Designing a minibinder against hemerythrin

The starting design is a 79-residue minibinder with this sequence: NRNSSRGLSRRERRRRMRRYIGSKIYELAKRIVEYLKENGLVSKEKLDKLEDAVDYMEVFLSDPDEMEKLVKEFFKILQ

Its target is hemerythrin from Desulfuromonadia: MATIAWKEIYQTGIVALDDEHKQLVAQIDRLFQAVRDKQGDDVLQETFEMLKDYTEKHFQHEEKLMQEYGFPGLEEHRQIHQQLRDSVDDMISRNSSDPQQLAKELLAFLRVWLLEHIVNVDKKYGVFLESRAGRFIS

This is the structural model for those sequences.
């Protein structure tokens, strides 16, 4: 059976942040399996709760590190984070008569977010922070 | 209801066709990935991206908009 596992392409190289990204990937896997089994409603609230916590704590952690080390893209990254918070809040606020369909839409959203944000955007600060802070990688 | 007793409604037939086509796309994409993997024709990074797209096709077989996005992504990775 296919699962959504952690993959090398998700790594930023910053261990603490990669550990937090692994928690998101694990939740995506739980949602994926539930949607596949037509039980997306069983995992929907758990996923929303994790995303609310993630967008509060993980985004703050990323932004703090970017600020501490002077990442020049910090303000652009904050704007992307705000757009993602707004999207999460919108999906949480939906009163769906079809929770399985909402779970599928959430899964599609999280997949795009994972590929676009972590793989393409977060890696930029990973390269920068690694060069400045090397010892955080270990 | 005569339509119910004679089989599927027009909406149900269209839904079945979408799922059928989606499943064939999924099966083909899986075979392409297997071929690429067995013959070492793409990098590990590309293989990871292709497998990810194919895994998601499985849950969107009846969703033509999402399937179209996944197919476009799949062939962009292959370029």
């Amino acid at each position: 059976m296919a699962t959504i596992a952690w993959k090398e392409i998700y790594q930023t190289g910053i261990v603490a942040l990669d550990d937090e990204h692994k928690q998101l990937v694990a939740q995506i896997d739980r949602l994926f399996q539930a949607v596949r089994d037509k039980q997306g409603d069983d995992v929907l609230q758990e996923t929303f709760e994790m995303l609310k916590d993630y967008t509060e704590k993980h985004f703050q952690h990323e932004e703090k590190l970017m600020q501490e080390y002077g990442f020049p893209g910090l303000e652009e990254h904050r704007q992307i984070h705000q757009q993602l918070r707004d999207s999460v809040d919108d999906m949480i606020s939906r009163n769906s008569s079809d929770p399985q369909q909402l779970a599928k839409e959430l899964l599609a959203f999280l997949r795009v977010w994972l590929l676009e944000h972590i793989v393409n955007v977060d890696k930029k600060y990973g390269v920068f922070l690694e060069s400045r802070a090397g010892r955080f990688i270990s | 209801n005569r339509n119910s007793s004679r089989g599927l409604s027009r909406r149900e037939r269209r839904r079945r066709m979408r799922r059928y086509i989606g499943s064939k796309i999924y099966e083909l994409a899986k075979r392409i990935v297997e071929y690429l993997k067995e013959n070492g024709l793409v990098s590990k990074e590309k293989l990871d991206k292709l497998e990810d797209a194919v895994d998601y096709m499985e849950v969107f077989l009846s969703d033509p908009d999402e399937m179209e996005k996944l197919v476009k992504e799949f062939f962009k990775i292959l370029q």

Binder helix 2 lies across the target's N-terminal region and neighboring helices, setting Tyr56 against target Ile4, Leu107 and Arg111. The following loop meets target Lys104, and helix 3 also reaches target Arg111. All structures and outcomes here are computed predictions of the interface, untested by experiment.

Each mutant is compared with the parent sequence, the best design so far. Residues belong to the binder unless marked as the target's.

1. What do p.Asn3Ser and p.Asp48Glu do together? They are predicted to stabilize the complex, and both enter the parent sequence. On helix 2, Glu48 keeps the packing against target Lys7 and Ile9 and adds hydrogen bonds to the backbone of target Glu8 and Ile9, plausibly through its longer reach, despite the nearby like charge. Residue 3 makes no lasting contact in either form.

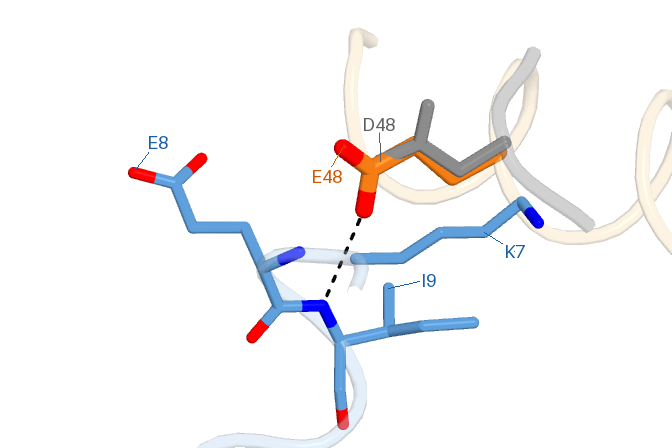
The p.Asp48Glu edit, with the old side chain gray, the new one orange, and target Lys7, Glu8 and Ile9 blue. Each close-up shows one of several predicted models, with close polar atoms joined by dashes; the discussion ignores those that don't recur across predictions.

2. How does p.Asp55Phe fare? It ranks far lower. Asp55 on helix 2 rests against target Ala2 and pairs with target Lys7. Phenylalanine adds bulk and cannot form that salt bridge, but the mutant cannot be placed reliably, so the cause is uncertain.

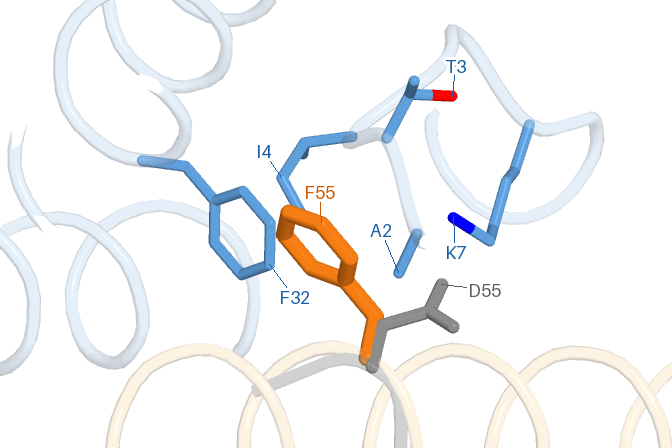
The p.Asp55Phe edit overlaid on the parent pose, near target Ala2, Lys7 and Phe32.

3. What follows from p.Asp52Tyr, p.Glu58Trp and p.Glu66Val? Predicted affinity falls sharply. In the parent sequence, Asp52 pairs with target Arg111, Glu58 hydrogen-bonds to the backbone of target Ala2, and Glu66 grazes target Ala108. No dependable binding arrangement emerges for the mutant, and no single edit can be blamed.

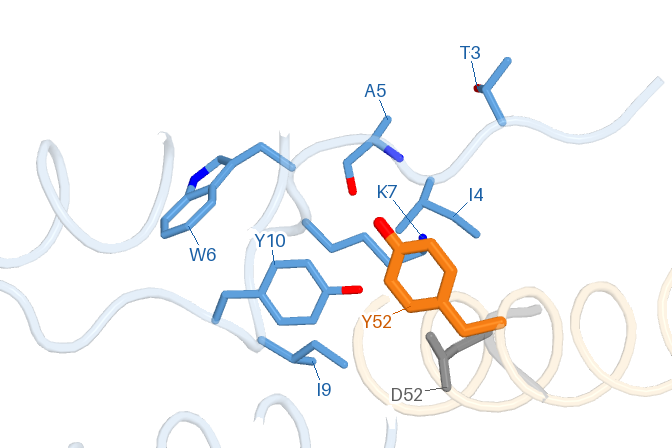
The p.Asp52Tyr edit overlaid on the parent pose, near target Ile4, Lys7 and Tyr10.

4. What is the effect of p.Ala29Leu in helix 1? The mutant ranks higher and becomes the parent sequence. Neither side chain steadily touches the target, so contacts do not explain the gain. Better packing within the binder is one possibility.

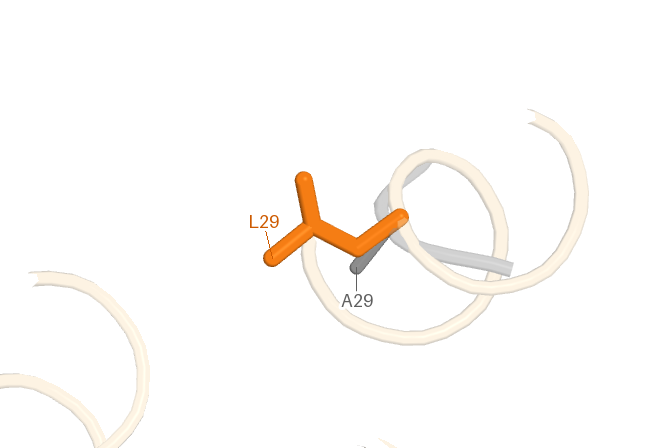
The p.Ala29Leu edit, with no target residue close enough to draw.

5. How does helix 3 take p.Leu70Asp? The edit is predicted to destabilize the complex. Packing against target Arg111 gives way to a salt bridge, while Asp52 and Glu73 lose their bridges to that arginine. The added acid seems to compete with existing partners.

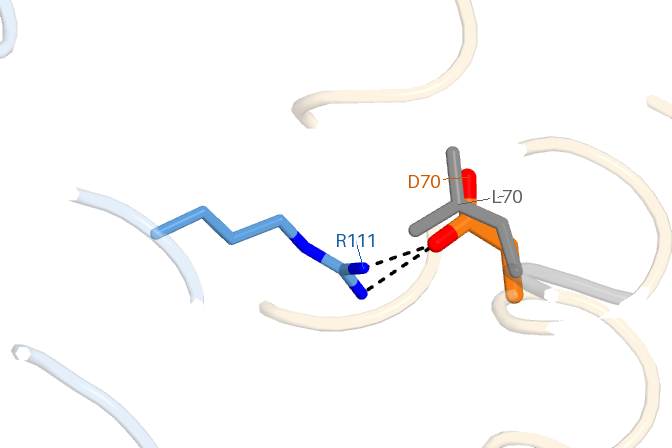
The p.Leu70Asp edit beside target Arg111.

6. What happens with p.Asp52Val, p.Phe60Tyr and p.Ser62Asp? Predicted affinity rises, and all three are kept. Residue 52 trades its bridge to target Arg111 for packing against target Lys7, which gains Glu51 as a partner. In the loop, Phe60 lies against target Lys104, Leu107 and Ala108, whereas Tyr60 hydrogen-bonds to the backbone of target Lys104 and Ala108. Asp62 adds a salt bridge to that lysine. Each edit's share is unknown.

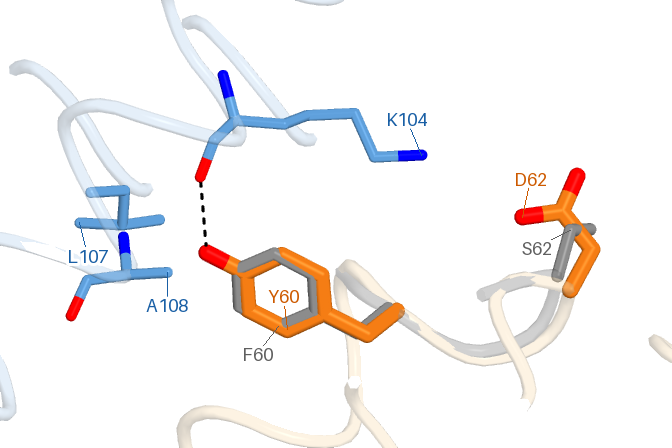
The p.Phe60Tyr and p.Ser62Asp edits with target Lys104, Leu107 and Ala108.

7. Where does p.Glu48Ala rank? It ranks lower. Alanine still touches target Ile9 but loses the packing against target Lys7 and Glu8 and the backbone hydrogen bonds, suggesting that the carboxylate anchors this part of helix 2.

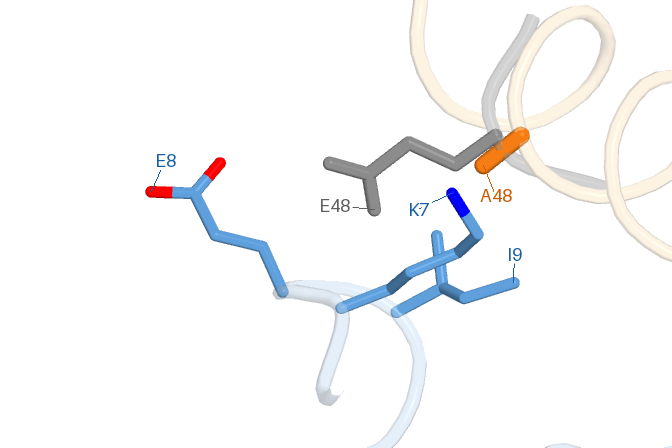
The p.Glu48Ala edit with target Lys7, Glu8 and Ile9.

8. What does p.Glu45Asp do? Predicted affinity holds about level, and the edit is not kept. Either acid rests against target Ile9, so the extra length appears unimportant here.

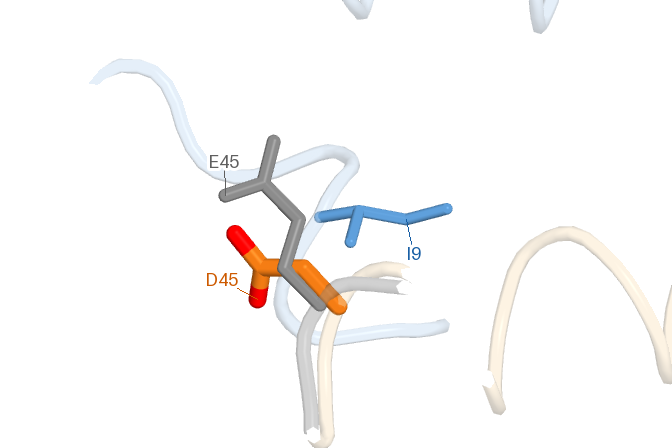
The p.Glu45Asp edit beside target Ile9.

9. How does the complex respond to p.Tyr56Leu? It is predicted to be greatly destabilized. Leucine retains contact with target Ile4, Leu107 and Arg111 and adds target Phe32, so contacts alone do not explain the loss. An aromatic ring may fill this largely nonpolar site better than a branched chain.

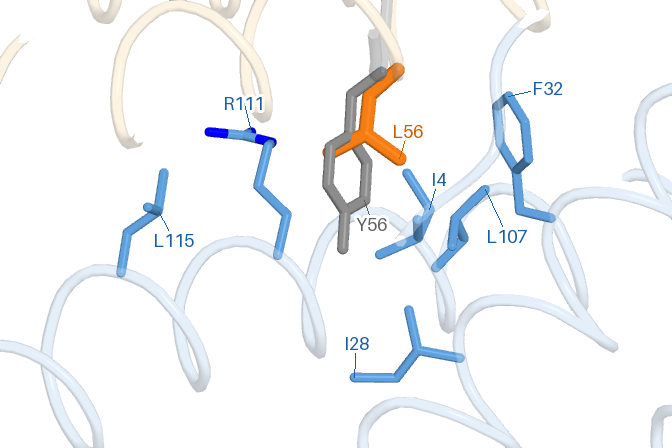
The p.Tyr56Leu edit among target Ile4, Phe32, Leu107 and Arg111.

10. What comes of p.Tyr56Phe, p.Tyr60Asp and p.Asp65Glu? The ranking hardly moves, and the parent sequence stands. Phe56 gains target Ile28 and Leu114 but leaves target Leu107. Asp60 replaces tyrosine's backbone hydrogen bonds with a salt bridge to target Lys104, which also switches from Asp62 to Asp63. Residue 65 has no steady contact. Gains and losses may cancel.

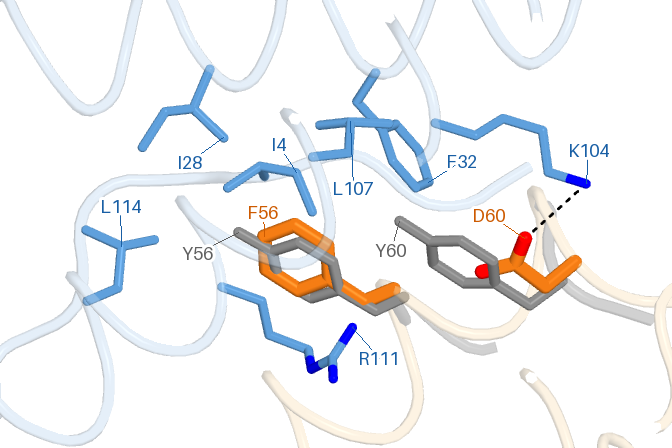
The p.Tyr56Phe and p.Tyr60Asp edits with target Ile28, Lys104, Leu107 and Leu114.

11. How do p.Lys44His and p.Val52Met fare on helix 2? The pair ranks much lower. Histidine, usually neutral, only brushes target Glu8, where lysine forms a salt bridge. Met52 leaves target Lys7 and scarcely reaches target Tyr10 and Leu115. Glu58 also loses its bridge to target Arg36. Either edit could be responsible.

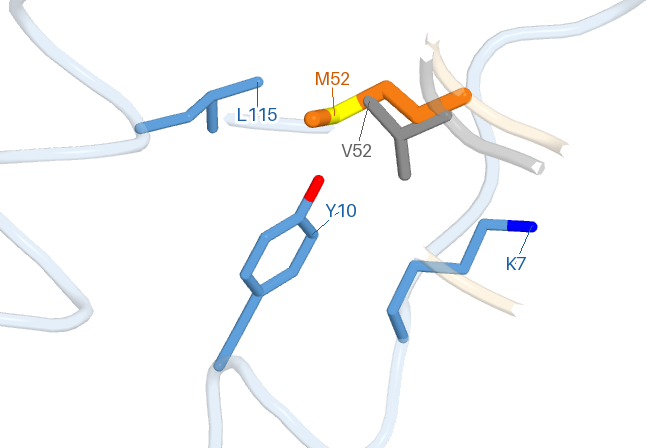
The p.Val52Met edit with target Lys7, Tyr10 and Leu115.

12. What does p.Tyr56Phe do alone? It is predicted to stabilize the complex and joins the parent sequence. The ring keeps target Ile4, Leu107 and Arg111 and gains target Ile28, while Val52 picks up target Leu115. Shedding the hydroxyl probably suits these nonpolar surroundings, which suggests that the other edits in mutant 10 offset a benefit.

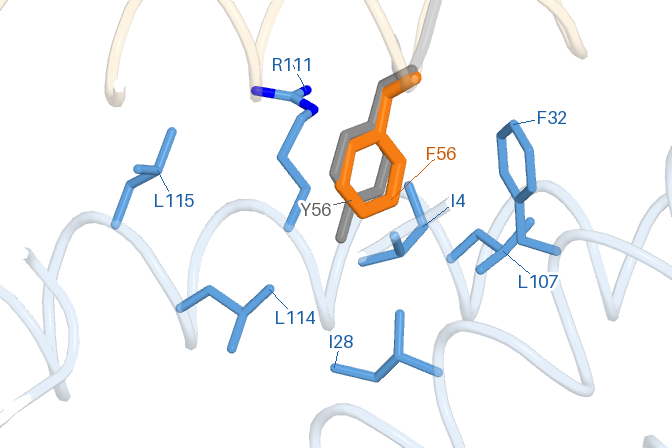
The p.Tyr56Phe edit among target Ile4, Ile28, Leu107 and Arg111.

13. What results from p.Val52Met with p.Asp62Leu? Predicted affinity falls. Met52 keeps target Leu115 and exchanges target Lys7 for target Tyr10 and Leu114, while Leu62 gives up the salt bridge to target Lys104 and finds no replacement. The cost could lie in the lost charge, the longer side chain at 52, or both.

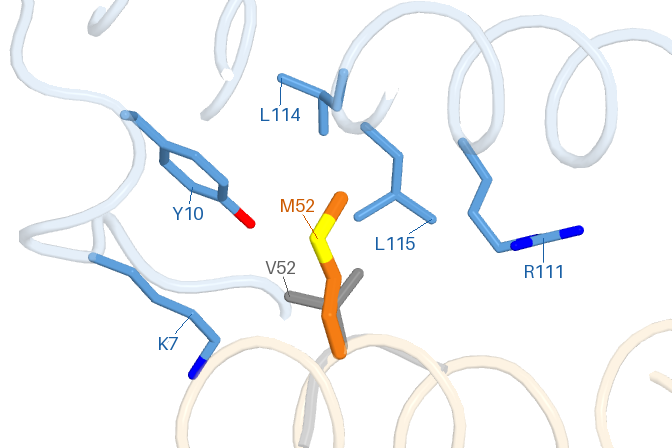
The p.Val52Met edit with target Lys7, Tyr10, Leu114 and Leu115.

14. Where do p.Glu48Asp, p.Phe56Trp and p.Glu58Tyr leave the design? It ranks far lower. Asp48 keeps the backbone hydrogen bonds but stops packing against target Glu8, and Trp56 meets the same residues as phenylalanine. Tyr58 merely rests against target Ala2 and Arg36, without glutamate's hydrogen bond and salt bridge. Lys44, Asp55 and Val59 also lose contacts, perhaps because the larger rings shift helix 2.

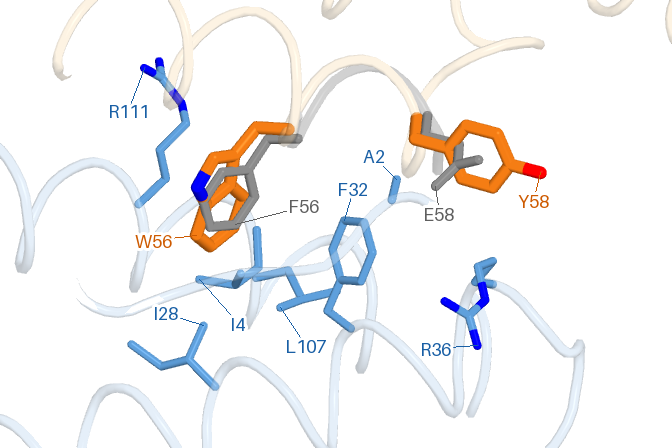
The p.Phe56Trp and p.Glu58Tyr edits with target Ala2, Ile4, Ile28, Arg36 and Leu107.

15. What is the effect of p.Val52Leu and p.Tyr60Pro? Together they are predicted to destabilize the complex severely. Leu52, like methionine, leaves target Lys7 for target Tyr10 and Leu114. Pro60 loses tyrosine's hold on target Lys104 and Ala108, and its rigid backbone may reshape the loop. The two effects cannot be separated.

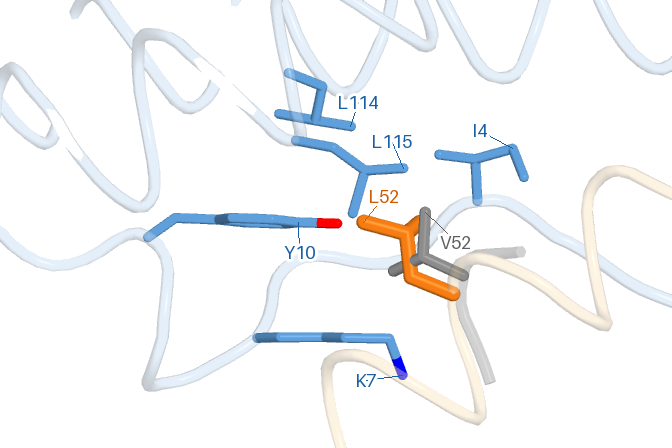
The p.Val52Leu edit with target Lys7, Tyr10, Leu114 and Leu115.

16. How do p.Lys44Asn, p.Phe56Tyr and p.Asp63Gln compare with the parent sequence? The mutant ranks lower. Asn44 reduces the salt bridge with target Glu8 to a hydrogen bond, and Tyr56 loses target Ile28, undoing the edit of mutant 12. A new hydrogen bond from Gln63 to target Gln101 apparently does not compensate.

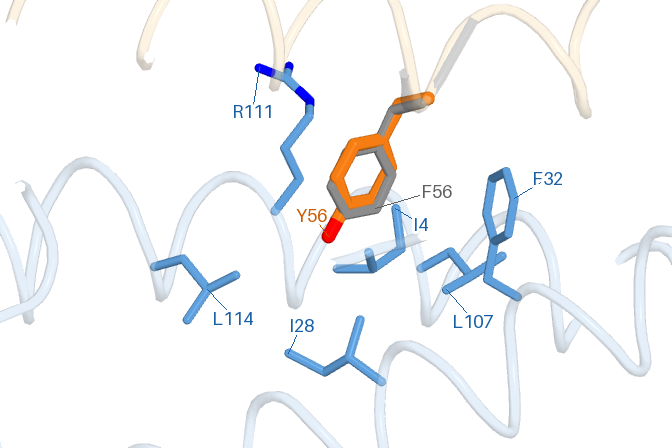
The p.Phe56Tyr edit among target Ile4, Ile28, Leu107 and Arg111.

17. What does p.Lys49Arg bring to helix 2? Predicted affinity is essentially unchanged, so lysine stays. Lysine skims target Ile9, Val119 and Asn120, whereas arginine hydrogen-bonds to that asparagine. Such a bond may gain little over bonding with water.

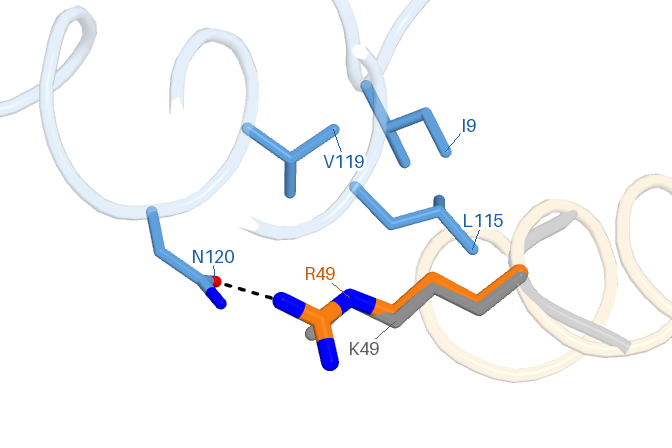
The p.Lys49Arg edit with target Ile9, Val119 and Asn120.

18. What happens with p.Glu45Asp and p.Leu50Ala? The mutant ranks about the same and is set aside. Residue 45 again keeps its contact with target Ile9, and neither leucine nor alanine at 50 steadily engages the target.

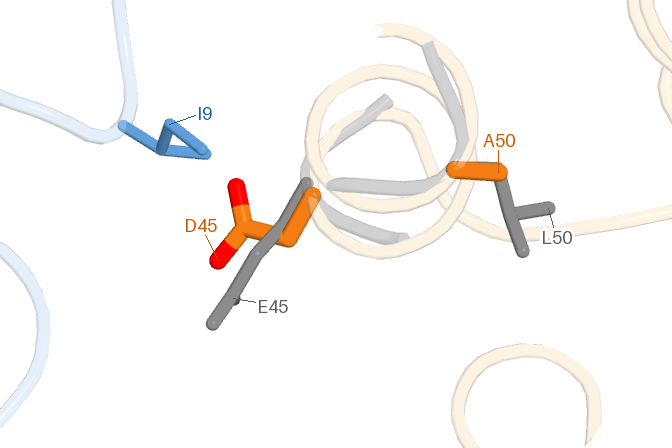
The p.Glu45Asp and p.Leu50Ala edits with target Ile9.

19. How does p.Ser3Asn fare? Predicted stability barely changes, and serine stays. Neither form of this loop residue makes a lasting target contact. The reversal suggests that the gain in mutant 1 comes from p.Asp48Glu.

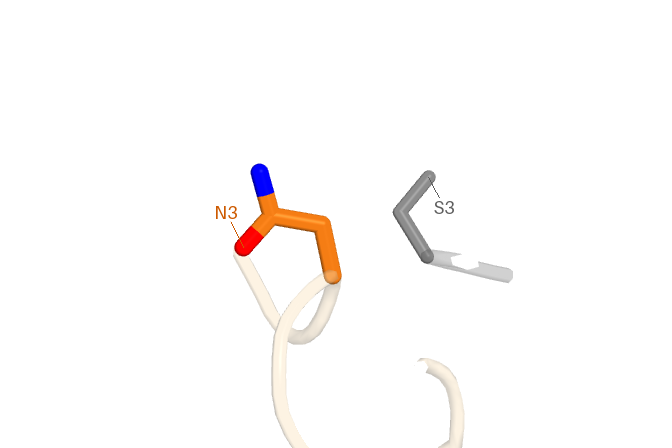
The p.Ser3Asn edit, with the old binder overlaid on the new pose and no target residue in range.

The best design is mutant 12, which ranks far above the start and has a confidently predicted interface. It carries p.Asn3Ser, p.Ala29Leu, p.Asp48Glu, p.Asp52Val, p.Tyr56Phe, p.Phe60Tyr and p.Ser62Asp.

Its sequence is: NRSSSRGLSRRERRRRMRRYIGSKIYELLKRIVEYLKENGLVSKEKLEKLEVAVDFMEVYLDDPDEMEKLVKEFFKILQ

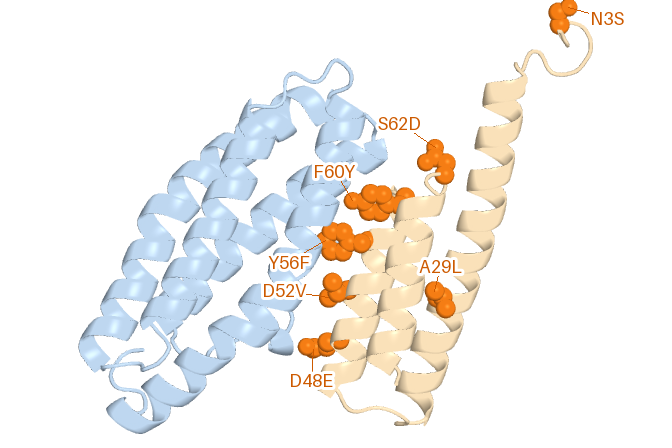
The final complex, with the target pale blue, the binder pale orange and side chains that differ from the start as orange spheres.

Against this target, the predictions favor a helix with a nonpolar center and polar anchors on either side. The clearest preferences are phenylalanine at 56, against target Ile4, Ile28, Leu107 and Arg111, and glutamate at 48, reaching the backbone of target Glu8 and Ile9. Single edits also support Asp55, Leu70 and, away from the interface, Leu29. Val59 extends the packing to target Phe32 and Val35, though no edit tests it.

Combined edits point less firmly to a compact valine at 52, tyrosine at 60, and complementary charges: Lys44 for target Glu8, Glu58 for target Arg36 and Asp62 for target Lys104. Positions 45 and 49 tolerate conservative swaps. The predictions disfavor leucine at 56, alanine at 48, phenylalanine at 55 and an acid at 70, where target Arg111 already has acidic partners. Larger side chains at 52, aromatics at 58 and proline at 60 also appear only in lower-ranking mutants, though always alongside other edits.